Side-chain replacements in a nanobody directed at ApaG

The site considered here, on the Co2+/Mg2+ efflux protein ApaG from Deinococcales, consists largely of β-strands and mixes nonpolar side chains with polar and charged groups. A binder must cover the nonpolar surface while compensating the polar groups for the water it displaces.

Target sequence: MPEDFEITVHTQYLPERSSENHFVFVYFIRIENRGQETAQLLERHWLINDGEGRSMEVHGAGVVGEQPRFAPGGVFEYNSSVAVNSTPGVMRGTYTFALEGGERFEVLIPPFALRLPENLRELN

Starting nanobody (VHH, 116 residues): QVQLVESGGGLVQPGGRLRLSCAASGFTFDDYSFQWYRQSPGTERELVAAIDIVGGYTDYGDSVKGRFTISRDNAKTTVYLEMNSLKPEDTATYYCSAHDVANEYWGRGTQVTVSS

A model of the two together, with the target as the first chain:
Amino acid sequence: MPEDFEITVHTQYLPERSSENHFVFVYFIRIENRGQETAQLLERHWLINDGEGRSMEVHGAGVVGEQPRFAPGGVFEYNSSVAVNSTPGVMRGTYTFALEGGERFEVLIPPFALRLPENLRELN
Amino acid sequence: QVQLVESGGGLVQPGGRLRLSCAASGFTFDDYSFQWYRQSPGTERELVAAIDIVGGYTDYGDSVKGRFTISRDNAKTTVYLEMNSLKPEDTATYYCSAHDVANEYWGRGTQVTVSS
Repeated sequence: MPEDFEITVHTQYLPERSSENHFVFVYFIRIENRGQETAQLLERHWLINDGEGRSMEVHGAGVVGEQPRFAPGGVFEYNSSVAVNSTPGVMRGTYTFALEGGERFEVLIPPFALRLPENLRELN
Repeated sequence: QVQLVESGGGLVQPGGRLRLSCAASGFTFDDYSFQWYRQSPGTERELVAAIDIVGGYTDYGDSVKGRFTISRDNAKTTVYLEMNSLKPEDTATYYCSAHDVANEYWGRGTQVTVSS
């Protein structure tokens, strides 16, 4: 169930893909089922805010083209990219899972920042 | 306009080799992860291989592990699938896809037929 899933996230700023008012990040996500029931990740929902309060909302099937099934102890890792027009931004959201019997539940993704690394912030 | 164009499919004998290419245009190639999928008539589309945007992480479907290799060339904006030790079960239409946080793009596919 929701509390059985461990989600960890870290990000990386991509300066070579970024420009004025266009900041590109990769986020890396690890999802682990610490529970006793098999569940399949069906959908993702993101809310992405930039440093000036503008938002983008995303709904989609799966992650990176996959809907992984998580047996007890199962792990899935993936990464993807996002861009914001100003920093720091923040991402938050949910994954929707289904049990083998068809019951659906949502798992919260811990909010995480989209921010420039310390060396680029200190140079300003 | 966004395009993903697969090529390199064809007829090959069992045990043979093929290299598929996916040429991409109309978006920032370097910011996307890429996947190869395949589909035979009457079946669901299945993941064959995936490659990330950094770190060189790759993933493969169980039936192709050890035989297929995905790679990307950012300078040529092209993704490849090296297919070795081909089997009749590998016969399918192969599709390239690209994903970022919000966008999903698909090619039209290229046919691979493994037959004696």

Nothing here is measured in an assay; all structures and effects on binding are predictions. Numbering is sequential along each chain and follows no antibody scheme. Every replacement is in the binder, and each trial is compared with the parent sequence, meaning the best design so far.

Trial 1 combines D59E and V101A. In CDR2, D59 lies near the like-charged target E66. In CDR3, V101 rests against target Y27, W46, S81 and V82, with backbone hydrogen bonds to R44, S80 and S81. When the pair is modeled, the complex is destabilized. No reliable binding geometry emerges, and this trial cannot separate the two replacements.

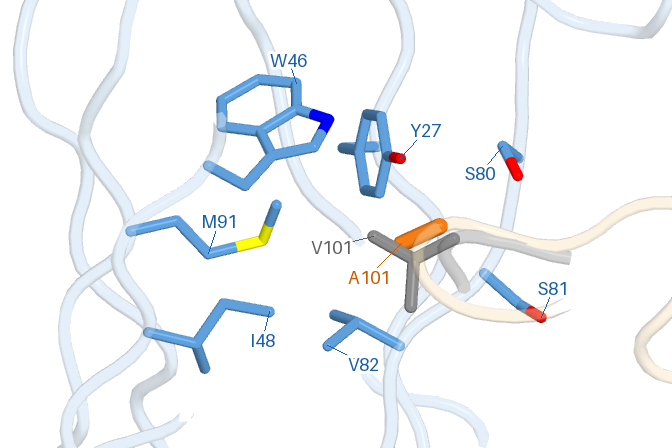
V101A, with the old side chain gray, the new one orange, and target residues including Y27, W46 and V82 blue. Each close-up shows one of several predicted models, with close polar atoms joined by dashes; some don't hold up in repeat predictions, and the text doesn't count them.

Trial 2 makes V101A alone, shortening the side chain that meets target Y27 and W46. Relative to the parent sequence, it lowers predicted affinity. The binder's placement is uncertain, but losing two methyl groups probably leaves this nonpolar patch underfilled.

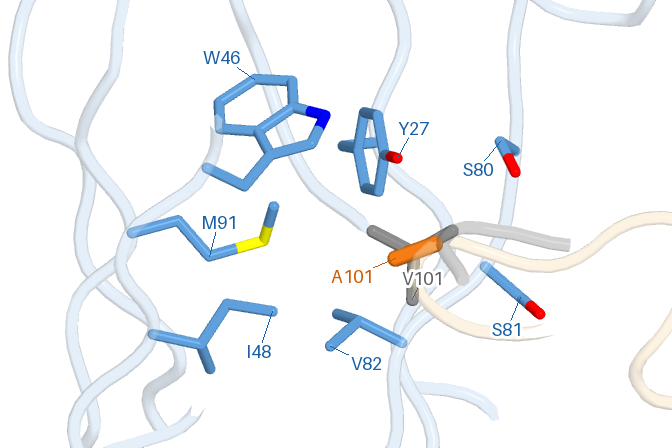
V101A among target Y27, W46, I48, V82 and M91.

Trial 3 pairs S33Y in CDR1 with A102E in CDR3. S33 grazes target V64, and A102 sits against target V58. Predicted affinity is compromised. No dependable arrangement is found; either the larger ring or a charge beside valine could be responsible.

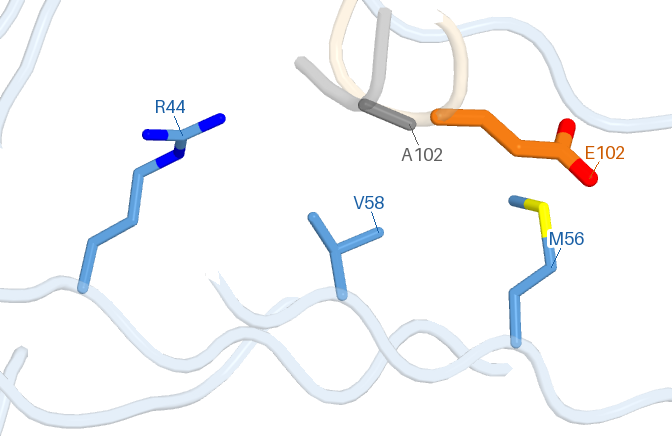
A102E beside target R44, M56 and V58.

Trial 4 introduces D100L in CDR3, where aspartate makes only glancing contact with target R44, S80 and S81. The modeled complex is destabilized. The variant cannot be placed reliably, and the sparse original contacts do not explain the loss.

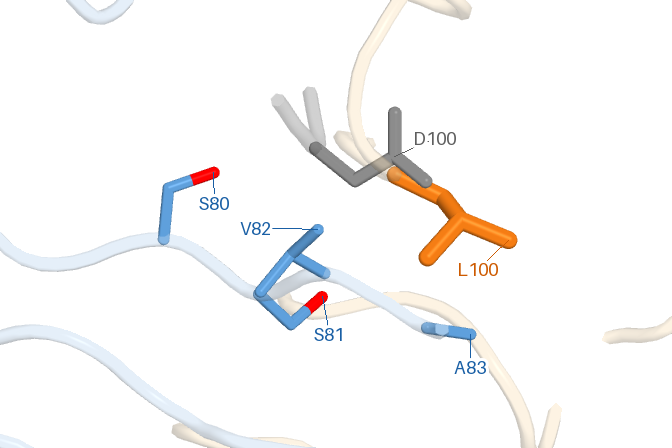
D100L with target S80, S81, V82 and A83.

Trial 5, D100K, reverses the charge of the same aspartate near target R44. Against the parent sequence, it lowers computed affinity, and the geometry is unresolved. Repulsion from R44 is conceivable, but neutral leucine also loses, suggesting that aspartate itself contributes something.

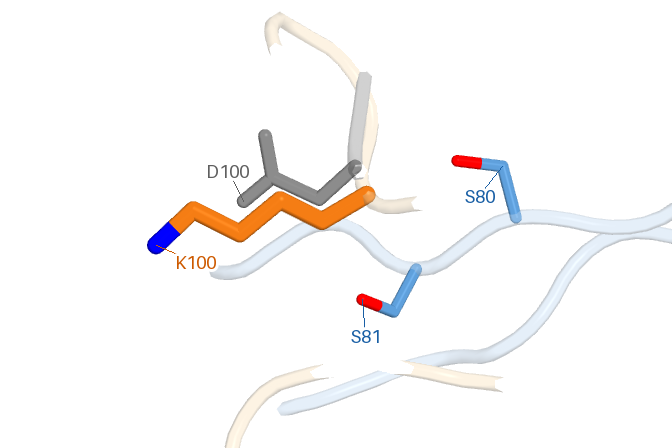
D100K beside target S80 and S81.

Trial 6 makes I53V in CDR2, trimming a side chain that touches target V26 and S81. Predicted affinity is essentially unaltered, and the parent sequence stays. The extra carbon of isoleucine may be dispensable, although the variant's contacts are too uncertain to confirm this.

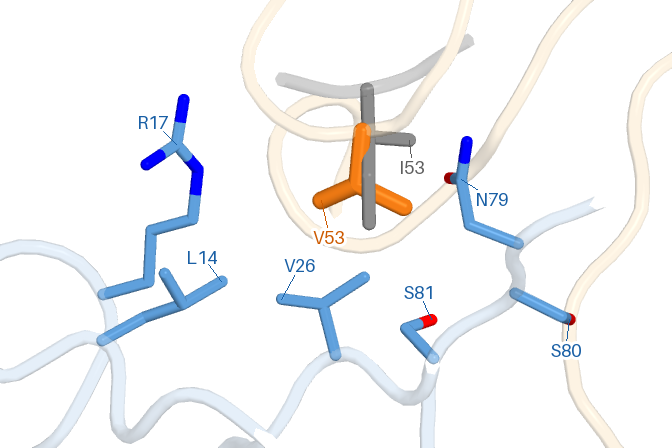
I53V near target V26, N79 and S81.

Trial 7 combines D30E in CDR1 with V54L in CDR2. D30 lies against target R17, while V54 only brushes target L14. In the model, the stability of the complex is about the same. E30 keeps the R17 contact and adds a backbone hydrogen bond to it, and L54 meets L14 more fully. The cost of ordering longer side chains may offset these gains. Neither replacement is kept.

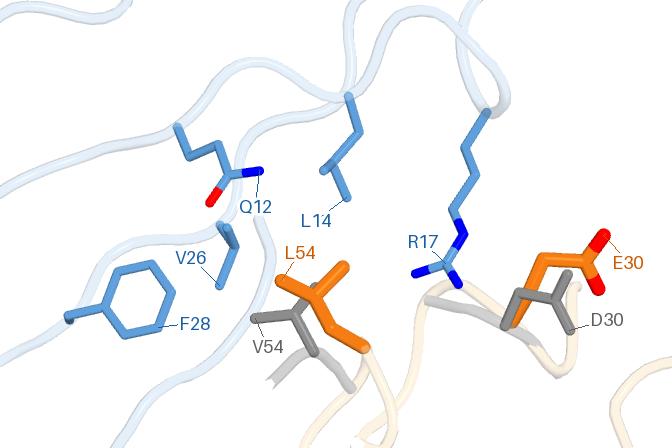
V54L and D30E with target L14, R17, V26 and F28.

Trial 8, A102W, puts an indole where a methyl group meets target V58. It lowers predicted affinity relative to the parent sequence and yields no trustworthy geometry. Limited room would fit both this result and the earlier pair containing A102E.

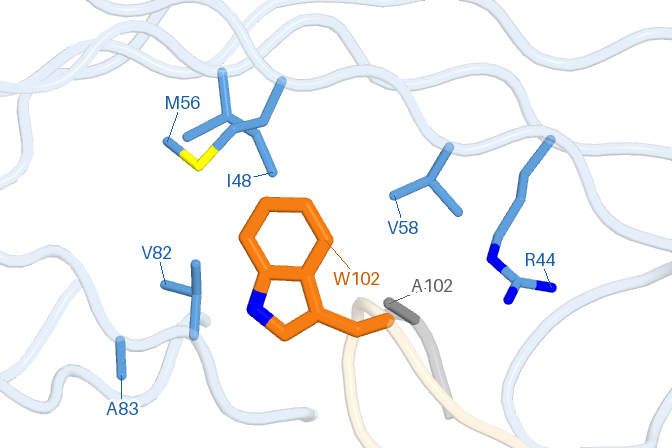
A102W among target R44, I48, M56 and V58.

Trial 9 makes D100T, placing a small polar residue where aspartate skirts target S80 and S81. Computed affinity is compromised, with no settled placement. Since leucine, lysine and threonine all lose, the carboxylate may support the CDR3 conformation or attract target R44 from a distance.

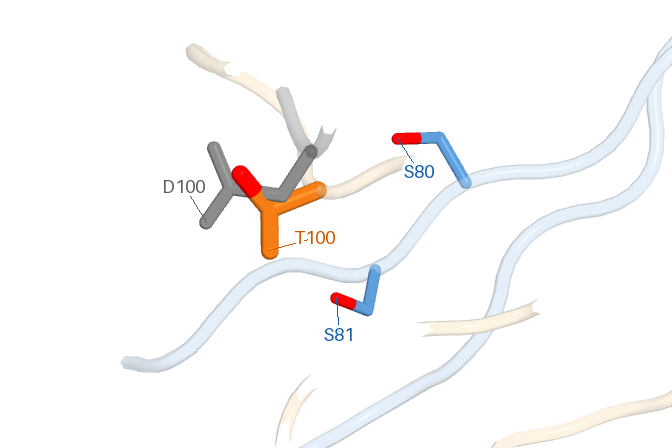
D100T beside target S80 and S81.

Trial 10, D59Y, exchanges the acid near target E66 for a neutral aromatic residue. When this is modeled, the complex is destabilized. New contacts cannot be assigned, and the original ones do not explain why removing a like charge is unfavorable.

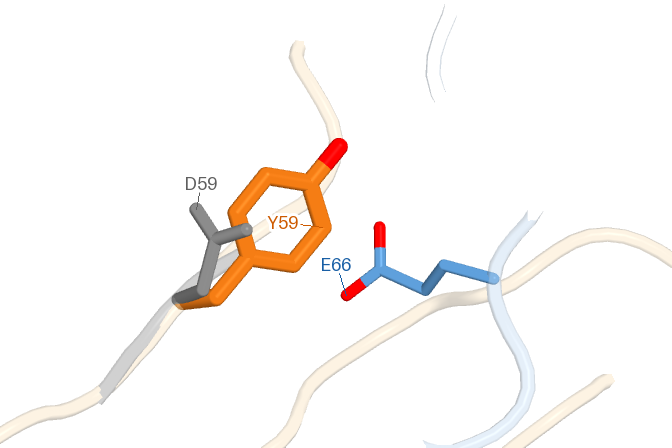
D59Y near target E66, with the variant laid onto the earlier design's pose.

Trial 11 makes H99D in CDR3, where histidine lies against the target loop at V64 and G65. With the parent sequence as the baseline, it lowers expected affinity. The geometry is uncertain, but aspartate probably covers the loop less well and is costlier to remove from water.

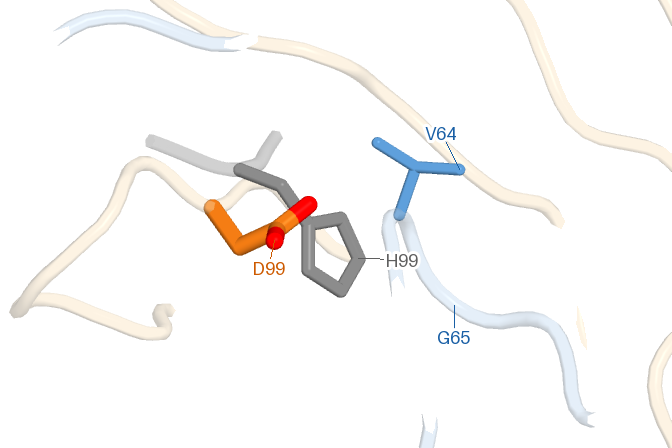
H99D beside target V64 and G65.

Trial 12 combines I53A and Y57K in CDR2. I53 contacts target V26 and S81, whereas Y57 scarcely reaches target E77. Predicted affinity is greatly improved, and both replacements enter the parent sequence. A53 makes a backbone hydrogen bond to target N79, and K57 lies along E77 and hydrogen-bonds to its backbone. Elsewhere, binder S33 settles against target V64, while binder Q35 bonds to the V64 backbone and touches G65. Reduced bulk may let the binder sit closer, but neither replacement can be credited alone.

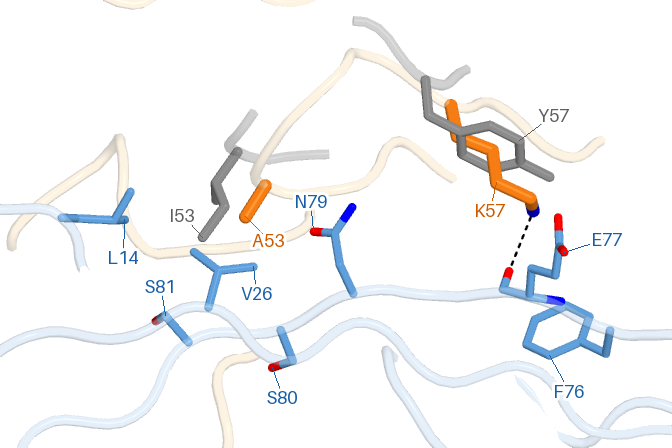
I53A and Y57K with target V26, E77, N79 and S81.

Trial 13, A102Q, lengthens the residue resting on target V58. The modeled complex is destabilized relative to the new parent sequence. Glutamine still touches V58 but gains no hydrogen bond. As with glutamate and tryptophan, the likely reading is that this spot suits a small side chain.

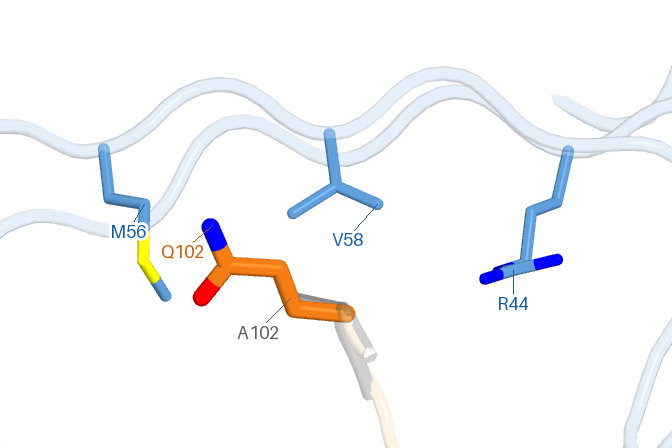
A102Q beside target R44, M56 and V58.

Trial 14 makes D52Q in CDR2, where aspartate touches and hydrogen-bonds to target N79. It raises predicted affinity far above that of the parent sequence and is carried forward. Q52 still bonds to N79, adds hydrogen bonds to the backbone of target E77 and N79, and lies against Y78. Binder V54 also gains contact with N79. Glutamine reaches farther than aspartate and can donate as well as accept hydrogen bonds, which probably suits the exposed backbone of this strand.

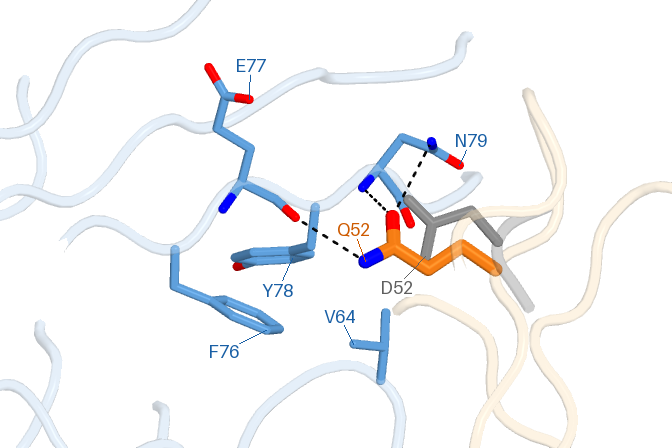
D52Q alongside target E77, Y78 and N79.

Trial 15 pairs D59Y with V101L. D59 now touches target E66, and V101 meets target Y27, S81 and V82 while keeping its backbone hydrogen bonds. Computed affinity is severely compromised. Y59 stays against E66. L101 contacts target W46, V58 and V82 and retains the bond to R44, but loses Y27 and the bonds to S80 and S81. The salt bridge from binder D30 to target R17 and the packing of binder D31 against S81 also disappear. Leucine may push CDR3 off the strand, although D59Y was itself unfavorable earlier.

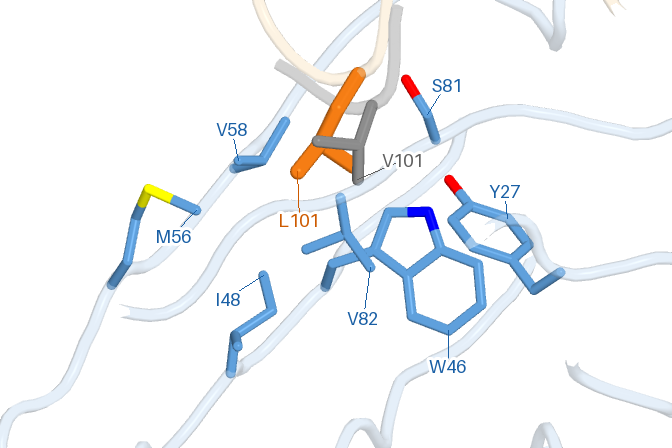
V101L among target Y27, W46, V58 and V82.

Trial 16 combines V54H and D100L. V54 contacts target V26, F28 and N79, with a backbone hydrogen bond to N79, while D100 grazes target R44, S80 and S81. When the pair is modeled, the complex is strongly destabilized. H54 gains a hydrogen bond to S81 but loses F28, L100 leans on S81, and binder S33 bonds to the target V64 backbone. Binder V101 loses its bonds to S80 and S81, and binder D30 its salt bridge. These losses probably outweigh the gains, though the share due to V54H is unknown.

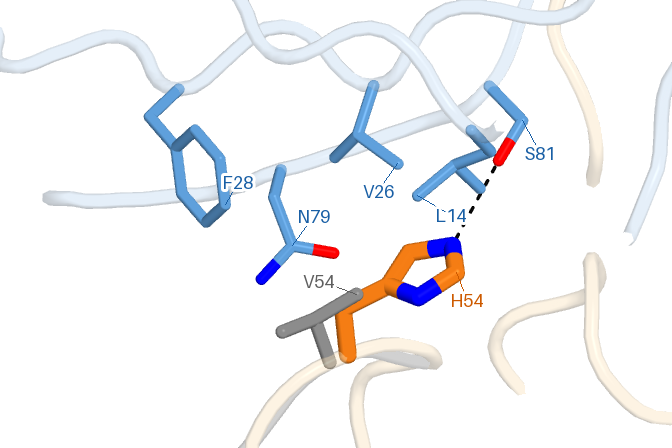
V54H with target V26, F28, N79 and S81.

Trial 17 makes D31L and S33K in CDR1. D31 forms a salt bridge with target R17 and meets target S81 through packing and a backbone hydrogen bond; S33 touches target V64. Against the parent sequence, the pair sharply lowers predicted affinity. L31 keeps S81 and trades R17 for target V24, while K33 adds a bond to the V64 backbone and a salt bridge with target E66. Binder T28 reaches R17, and binder Q35 shifts its hydrogen bond from V64 to G65. Binder A50 loses contact with E66, and binder Q52 its bond to the target E77 backbone. The disturbance of these neighbors may cost more than the new contacts return.

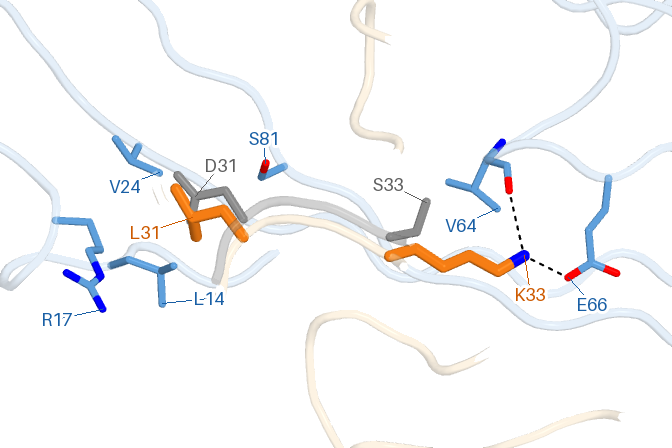
D31L and S33K with target R17, V24, V64, E66 and S81.

Trial 18 combines D59Q and D100Y, replacing the acids that lie against target E66 and near target R44, S80 and S81, respectively. Expected affinity is severely compromised. No credible geometry is obtained, so the cause is unresolved, but the result agrees with earlier losses at both positions.

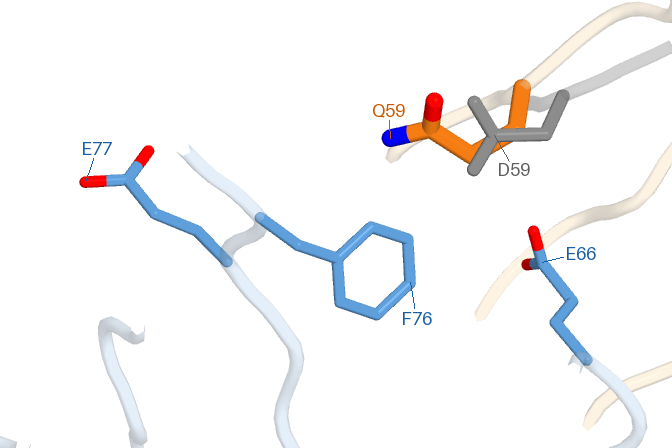
D59Q near target E66, F76 and E77.

Trial 19 makes D31L alone, replacing the aspartate that pairs with target R17 and touches S81. The modeled complex is stabilized, and the replacement is kept. L31 preserves the S81 interactions and adds contact with target V24, while binder T28 comes against R17. Leucine probably gains by covering nonpolar surface while binder D30 still supplies R17 with a counter-charge. The comparison implicates S33K in the loss in trial 17.

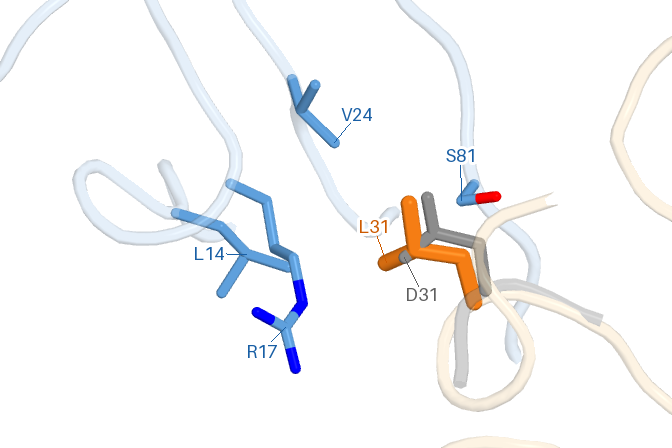
D31L among target L14, R17, V24 and S81.

The best design carries D31L, D52Q, I53A and Y57K. It is predicted to bind far better than the starting nanobody, and its interface is modeled with confidence.

Final sequence: QVQLVESGGGLVQPGGRLRLSCAASGFTFDLYSFQWYRQSPGTERELVAAIQAVGGKTDYGDSVKGRFTISRDNAKTTVYLEMNSLKPEDTATYYCSAHDVANEYWGRGTQVTVSS

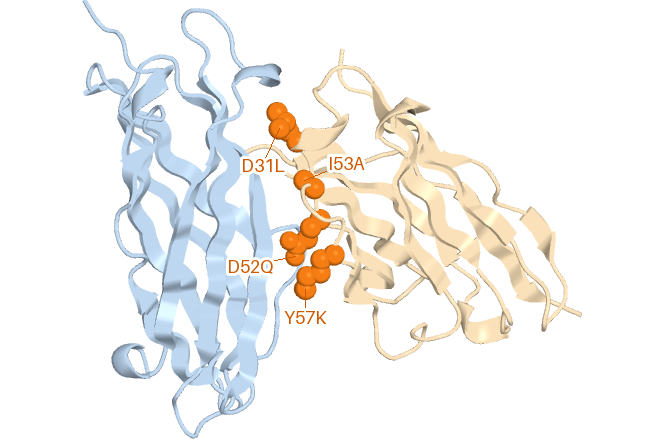
The whole final complex, with the target pale blue, the binder pale orange, and side chains that differ from the start as orange spheres.

The predictions favor a binder that hydrogen-bonds along the target strand from E77 to S81 and covers the nonpolar residues beside it. At binder position 101 they favor valine, which meets target Y27, W46 and V82 while its backbone pairs with S81. Position 52 is best served by an amide long enough to reach the strand backbone, and position 31 by leucine against target V24, with binder D30 left to pair with target R17. Alanine at 53 and lysine at 57 are supported only as a pair. Binder V54 covers target V26 and F28, and binder S33, Q35, Y37 and H99 hold the target loop at V64 and G65.

The predictions disfavor shrinking binder V101 and probably enlarging it, adding bulk at 102, placing lysine at 33 or aspartate at 99, and replacing D59 or D100, even though the contacts of those acids look unhelpful or marginal. On this target, an added salt bridge or hydrogen bond appears to be a poor exchange when it displaces existing bonds to the strand backbone.